# An antibody Fv against a DUF1707 domain-containing protein

The target sequence comes from a DUF1707 domain-containing protein of Candidatus Nealsonbacteria.

Target: MSNLSDAELRQRIKQLEAQGKTGVTDPELDALNRAQTDRLSDEEILSLIKSRPSQGKPIGKLAAAARARNLSF

Starting Fv: VH: EVKLVESGPELKKPGETVKISCKASGFIFTSYEMNWVKQAPGKGLKWMGWINIGTGKPTYADDFKGRFAFSLETSASTAYLQINNLKNEDTATYFCARLDEEYDGLLYWGQGTTLTVSS VL: DIVMTQAPATLSVTPGDRVSLSCRASQSVSTLLYWYQQKSHESPRLLLKYISIPESGIPSRFSGSGSGSDFTLTINSVEPEDVGMYYCQNEIQIPWTFGGGTKLEIK

The two are predicted to dock like this:
């Protein structure tokens, strides 16, 4: 996971999601989602949590990462 | 299929203890929180808090700090709600619930455990 | 704690009616506002997320609107199966809080 580029990570996530998989039920997709958010700084996570919902974009994975880091938002 | 199955109805007396279980299947159990929600008879929904399944760390709403304890049995994919020193006001249905991965919101709900506390 | 106030407490309607259920938050909840339906003797069901985004399988007659602290759930043409309780909820801060609910019933 940590040796994939950001582009490779996004591509693998998209492939699994196209198969109907979610991070709730698929261990590889769960690990890829965590790897993706692990690359974000605390500030990047909080900024995205603030901006994405008004655009209709999901924040569930970001919120889970923030909770794991004990960040308030 | 993602599923939460709670333990059966409980009839208790004041001062007793109850332990309600919530067994998850079809989930990656260790990646998310398990939420608990109380609904007193004829009343609305009240969020009690959650337990982080990965760390085992509970977070309680203020009204549920004290007599209430969240715990896990990870090997059985099961979360527990324990209520000590039961009071009549604890009479309620208790739900376990999990968030939608993408948008949050309580998407997955157990069927509810009815607890009756009476003398 | 954020107080979520729902109105009316009870809404008695005829099938086919267009109805609106109000939810007001005591402070801004941004877009982190959710709607649930609970039928008699059932678990709550997530209807709308982020004010207006329907969950998979939710009929198109359900829609949501509003912003900040003032929100509306609209059922464009009520069907008999829509009878039940409707709750709004915020997830902007803990404790997460629900409104008191609106009971939808058929005349």
């Amino acid at each position: 996971m940590s040796n994939l580029s950001d582009a490779e990570l996004r591509q693998r996530i998209k492939q699994l999601e196209a198969q109907g998989k979610t991070g709730v039920t698929d261990p590889e997709l769960d690990a890829l989602n965590r790897a993706q958010t692990d690359r974000l700084s605390d500030e990047e996570i909080l900024s995205l949590i603030k901006s994405r919902p008004s655009q209709g974009k999901p924040i569930g994975k970001l919120a889970a990462a923030a909770r794991a880091r004990n960040l308030s938002f | 299929e993602v599923k939460l199955v709670e333990s059966g109805p409980e009839l208790k007396k004041p001062g007793e203890t109850v332990k309600i279980s919530c067994k998850a299947s079809g989930f990656i159990f260790t990646s998310y929180e398990m939420n608990w929600v109380k609904q007193a008879p004829g009343k609305g929904l009240k969020w009690m808090g959650w337990i982080n399944i990965g760390t085992g760390k509970p977070t309680y709403a203020d009204d549920f700090k004290g007599r209430f304890a969240f715990s896990l049995e990870t090997s059985a994919s099961t979360a527990y709600l324990q209520i000590n020193n039961l009071k009549n006001e604890d009479t309620a249905t208790y739900f376990c619930a999990r968030l939608d991965e993408e948008y949050d919101g309580l998407l997955y709900w157990g069927q509810g455990t009815t607890l009756t506390v009476s003398s | 704690d954020i107080v979520m106030t729902q109105a009316p407490a009870t809404l008695s309607v005829t099938p086919g009616d267009r109805v609106s259920l109000s939810c007001r938050a005591s402070q801004s909840v941004s877009t982190l506002l959710y709607w649930y339906q609970q039928k008699s003797h059932e678990s709550p069901r997530l209807l709308l997320k982020y004010i207006s985004i329907p969950e998979s399988g939710i009929p198109s007659r359900f829609s949501g609107s509003g912003s900040g602290s003032d929100f509306t759930l609209t059922i464009n043409s009520v069907e008999p199966e829509d009878v039940g309780m409707y709750y709004c909820q915020n997830e902007i801060q803990i404790p997460w809080t629900f409104g008191g609910g609106t009971k939808l019933e058929i005349k």

HC and LC mark the binder's heavy and light chains, and residues without a chain label are the target's. Numbering is sequential along each chain. Nothing here is measured: structures and effects on binding are all model predictions.

The site includes the target's G23–D26 loop with nearby P27, D30 and R34, and a second stretch running from P53 through the G56–I59 loop to the helix bearing K61 and R67. Each variant is made from, and compared with, the parent, meaning the best design so far.

## The HC loops and LC CDR2

Binding is examined for HC I28T, and the predicted result is a large loss relative to the parent. HC I28, in CDR1, shares a backbone hydrogen bond with V24 and rests against V24 through P27 and D30. The threonine variant cannot be placed reliably on the target. A hydroxyl may suit this patch poorly, since it is costly to bury without a partner.

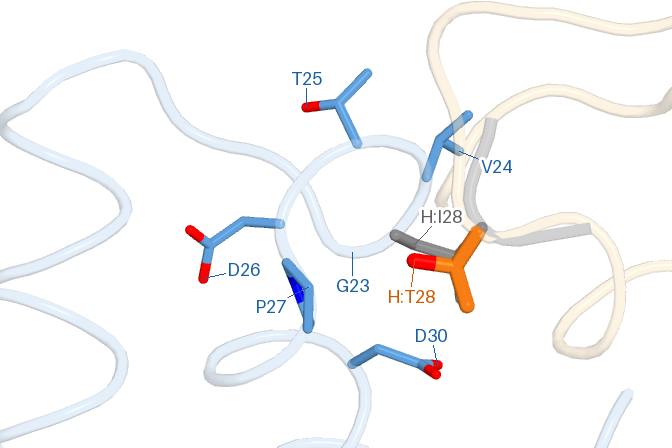
HC I28T laid onto the parent's pose near V24, P27 and D30, with the old side chain gray, the new one orange and target residues blue. These views use one predicted model apiece and draw its polar contacts as dashes; the text follows the consensus of the predictions, so the two can differ.

With HC L107D, the binder is predicted to hold the target far less firmly. This CDR3 leucine has no steady contact with the target, and the variant has no dependable pose, so contacts do not explain the loss. The charge might disturb the loop's own packing.

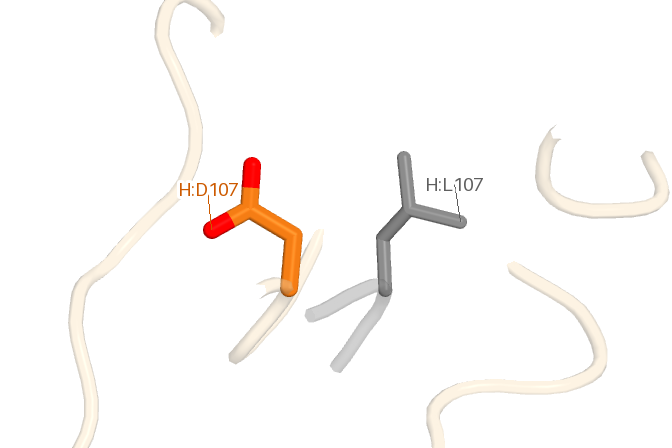
HC L107D, with no target residue close enough to be drawn.

In computed binding, HC I28E is severely impaired. The isoleucine's fit along V24 to P27 gives way to an uncertain pose. Glutamate is longer and would bring negative charge near D26 and D30, a plausible source of repulsion.

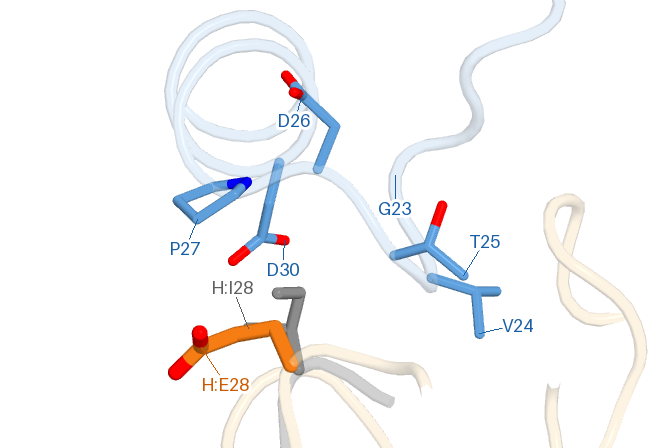
HC I28E laid onto the parent's pose beside V24, D26 and D30.

Bearing HC Y103I, the binder is expected to bind much less strongly. The CDR3 tyrosine lies against P58, whereas the isoleucine variant finds no convincing placement. Aromatic rings stack well on proline, and a branched aliphatic side chain may be a poor substitute.

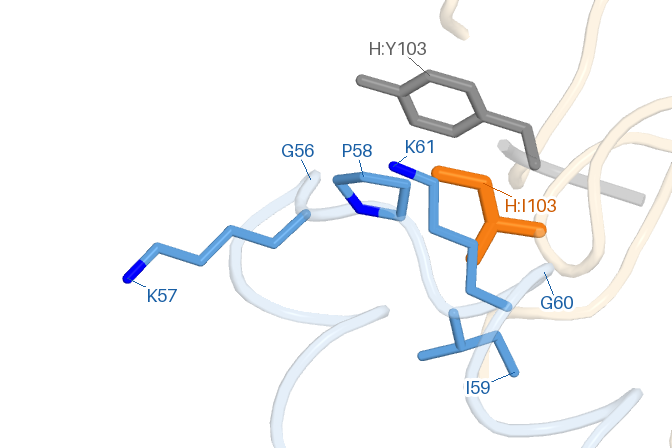
HC Y103I laid onto the parent's pose along G56 to K61.

The prediction for LC Y50D reads: probably a far worse binder. This CDR2 tyrosine contacts P53 and P58 and hydrogen-bonds to the I59 backbone. With aspartate, the complex is too uncertain to assign contacts. A short, charged group presumably cannot cover the prolines as the ring does.

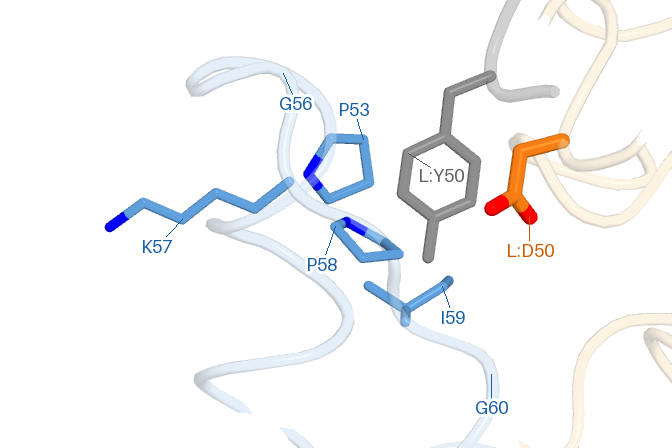
LC Y50D with P53, P58 and I59.

For HC E102S, the model expects binding to fall sharply. The CDR3 glutamate forms backbone hydrogen bonds with I59 and G60 and a salt bridge with K61, although it also sits near the like-charged E17. Serine yields no trustworthy pose. Losing the attraction to K61 may outweigh any relief from E17. The starting design remains the parent.

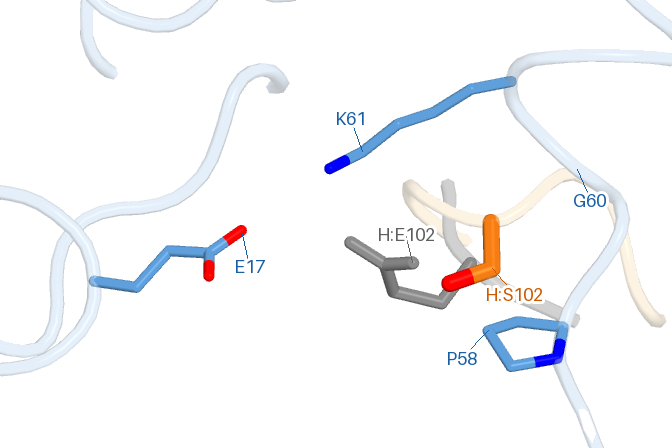
HC E102S laid onto the parent's pose near E17, G60 and K61.

## CDR1 of each chain

Binding is examined for HC I28V, and the predicted result is a gain over the parent. Valine keeps the backbone hydrogen bond to V24 and touches the same residues as isoleucine, so the contacts alone do not explain the gain. The smaller side chain may settle more easily. Threonine has nearly the same shape yet fares badly, suggesting that nonpolar character matters here. HC V28 is carried forward.

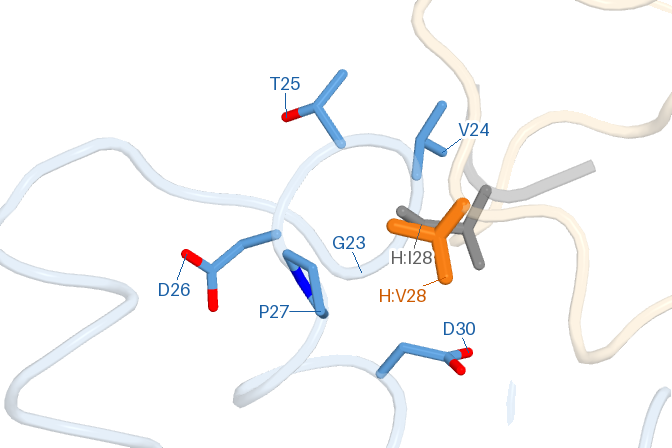
HC I28V against V24 to P27 and D30.

With LC L32R, the binder is predicted to hold the target more firmly. In the current parent, the leucine touches I59 and F73. Arginine keeps I59, gives up F73 and brings its positive charge close to R67. These contacts do not account for an improvement, though arginine may suit a partly exposed position by packing with its stem while its tip stays hydrated. LC R32 joins the parent.

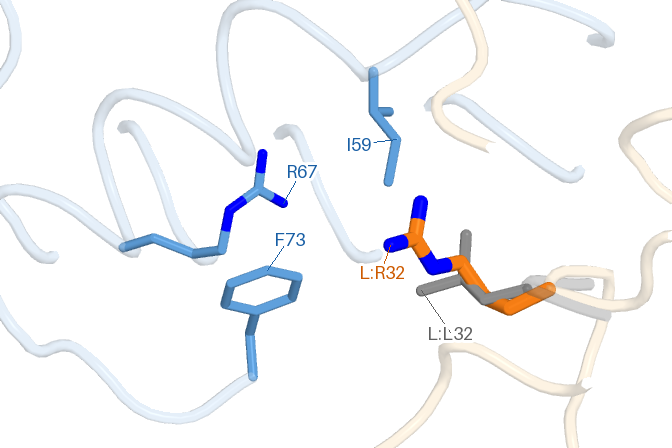
LC L32R with I59, R67 and F73.

## HC CDR3 and CDR1 across the site

In computed binding, HC Y103W is severely impaired. The tyrosine rests on P58, but the tryptophan variant has no well-defined pose. Aromatic character alone seems insufficient, and the larger ring may be hard to accommodate in this parent.

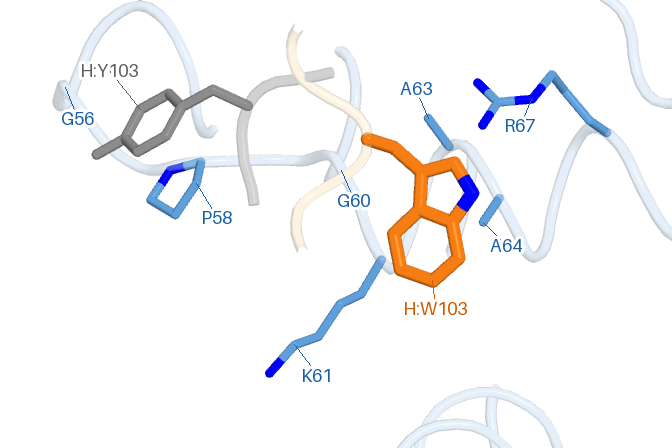
HC Y103W laid onto the parent's pose near P58, G60 and K61.

Bearing HC S31A, the binder is expected to bind much less strongly. The CDR1 serine hydrogen-bonds to D30 and R34, which alanine only grazes. HC T30 also loses its hydrogen bond to D30, and HC E101 loses its packing on G23 and its bond to the V24 backbone. The hydroxyl appears to keep a wider polar network aligned.

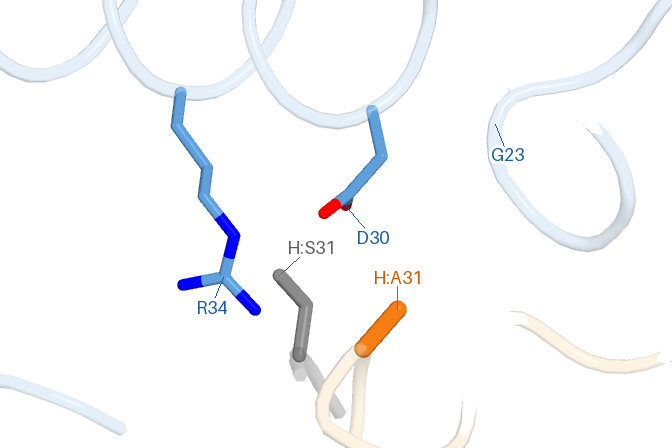
HC S31A with G23, D30 and R34.

The prediction for HC F27I, HC E101Q and HC Y103W together reads: probably a neutral change. In CDR1, isoleucine contacts V24 as phenylalanine does. In CDR3, glutamine preserves the glutamate's hydrogen bonds to the backbones of G23, V24 and K61. Tryptophan reaches K57 as well as P58, and HC E102 gains contact with P58. The companion mutations seem to offset the cost of tryptophan, but their shares cannot be separated. The parent is kept.

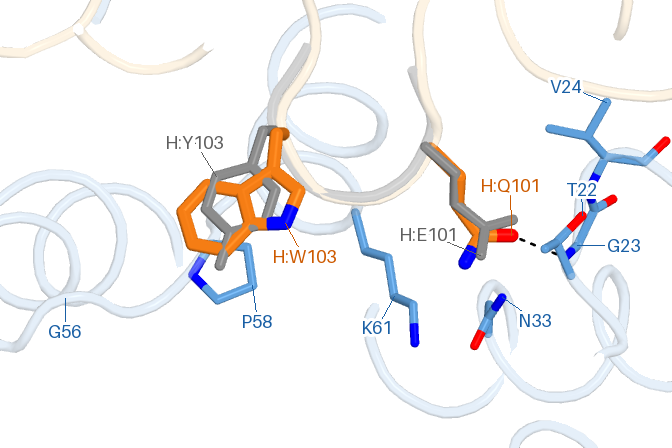
HC E101Q and HC Y103W with G23, V24, P58 and K61.

For HC Y108G, the model expects binding to fall sharply. This CDR3 tyrosine leans on V24, and glycine makes no lasting target contact. HC V28 loses D26 and D30, and HC E101 loses its bond to the G23 backbone. New packing of HC E101 on V24, HC E102 on P58 and LC R32 on F73 does not compensate. The ring may brace the loops around V24.

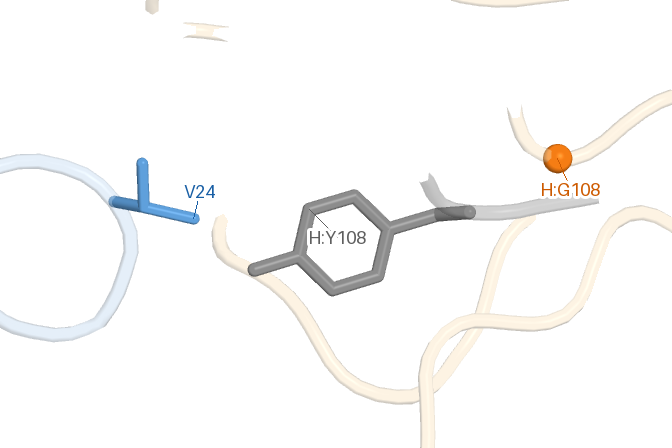
HC Y108G beside V24.

Binding is examined for HC F27I, HC L99N and HC E101Q together, and the predicted result is a loss relative to the parent. HC I27 still meets V24, and HC N99 in CDR3, like the leucine, only brushes R67. HC Q101 keeps the bonds to G23 and K61 but drops the one to V24. HC S31 loses its bond to R34, while HC E102 gains contact with P58. HC L99N is a suspect, since the other mutations also occur in the neutral combination, but no variant isolates it.

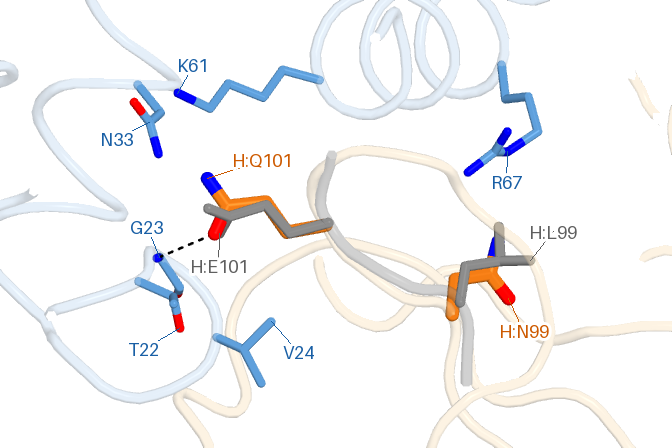
HC E101Q and HC L99N with G23, V24, K61 and R67.

With HC E33Y, the binder is predicted to hold the target far less firmly. Both side chains lie against R67 from CDR1, but only glutamate forms a salt bridge. HC V28 and HC T30 also lose their contacts with D30, and HC Y32 leaves A64, although LC Y50 gains packing on I59. Packing against R67 apparently cannot replace pairing with its charge.

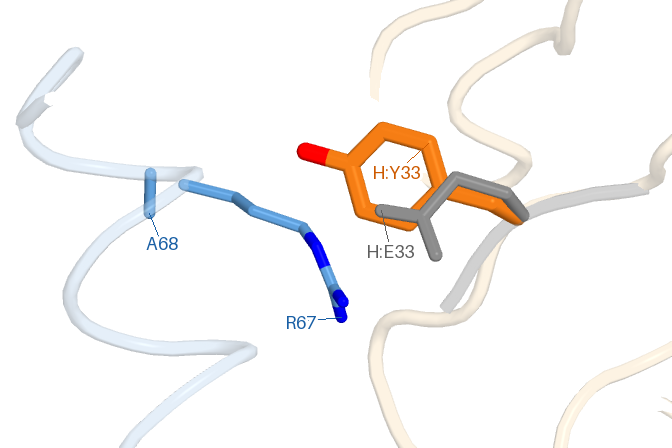
HC E33Y near R67 and A68, with the parent laid onto the variant's pose.

In computed binding, HC Y108F is impaired. Phenylalanine keeps the contact with V24, which may be why it costs less than glycine. The contacts do not show why the missing hydroxyl matters, and its role could lie within the antibody. The parent still carries only HC I28V and LC L32R.

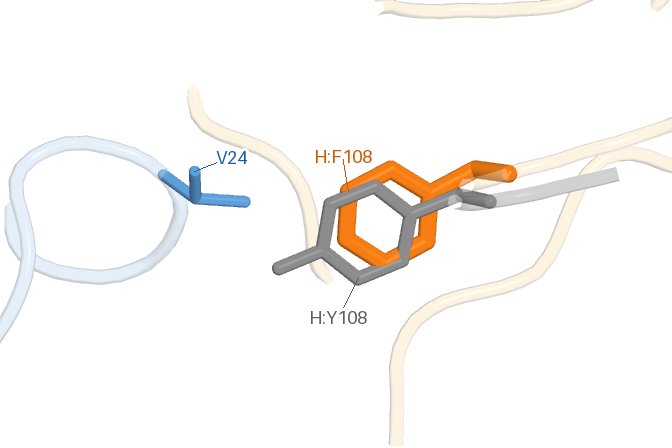
HC Y108F beside V24.

## HC CDR3 and LC CDR1

Bearing HC E101R, HC D104E and LC T31I, the binder is expected to bind more strongly. HC R101 keeps the hydrogen bonds to the G23 and K61 backbones, trades the bond to V24 for packing there, and no longer packs against K61. Its reversed charge allows a salt bridge with D30. HC E104 retains the aspartate's salt bridge with R67 and, being longer, also reaches G60. LC I31 sits against P53, which threonine scarcely meets. Charge pairing and added nonpolar contact could both contribute, but no mutation can be credited alone. All three are carried forward.

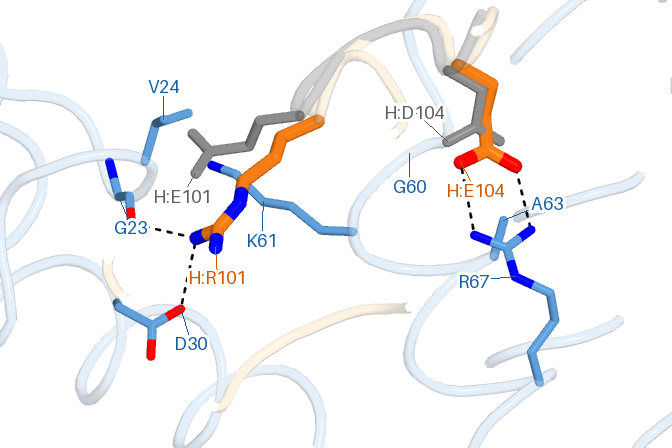
HC E101R and HC D104E with V24, D30, G60 and R67.

## The whole interface

The best design overall combines HC I28V, HC E101R, HC D104E, LC T31I and LC L32R. It is predicted to bind far better than the starting Fv, with moderate confidence in the modelled interface.

Final Fv: VH: EVKLVESGPELKKPGETVKISCKASGFVFTSYEMNWVKQAPGKGLKWMGWINIGTGKPTYADDFKGRFAFSLETSASTAYLQINNLKNEDTATYFCARLDREYEGLLYWGQGTTLTVSS VL: DIVMTQAPATLSVTPGDRVSLSCRASQSVSIRLYWYQQKSHESPRLLLKYISIPESGIPSRFSGSGSGSDFTLTINSVEPEDVGMYYCQNEIQIPWTFGGGTKLEIK

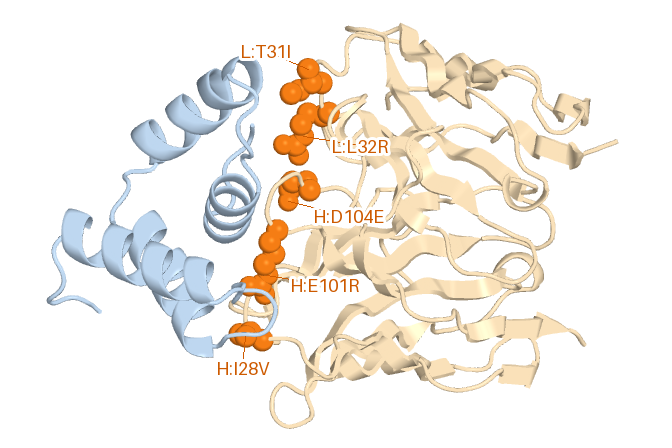
The final complex, with the target pale blue, the binder pale orange and side chains that differ from the start as orange spheres.

Around V24 and D30, the predictions favor a compact nonpolar side chain at HC 28, with valine ahead of isoleucine, and serine at HC 31 to bond with D30 and R34. Around R67, they favor an acid at HC 33. Along P58 to G60, they favor glutamate at HC 102 and tyrosine at HC 103, where tryptophan is tolerated only in combination. Arginine is preferred to leucine at LC 32, for unclear reasons. Arginine at HC 101, glutamate at HC 104 and isoleucine at LC 31 are supported as a set.

The predictions also favor keeping HC L107, HC Y108 and LC Y50, although none has a steady target contact in the final model. They argue against polar or acidic residues at HC 28, aspartate at HC 107 or LC 50, and removing the HC S31 hydroxyl, the acids at HC 33 and HC 102, or the rings at HC 103 and HC 108.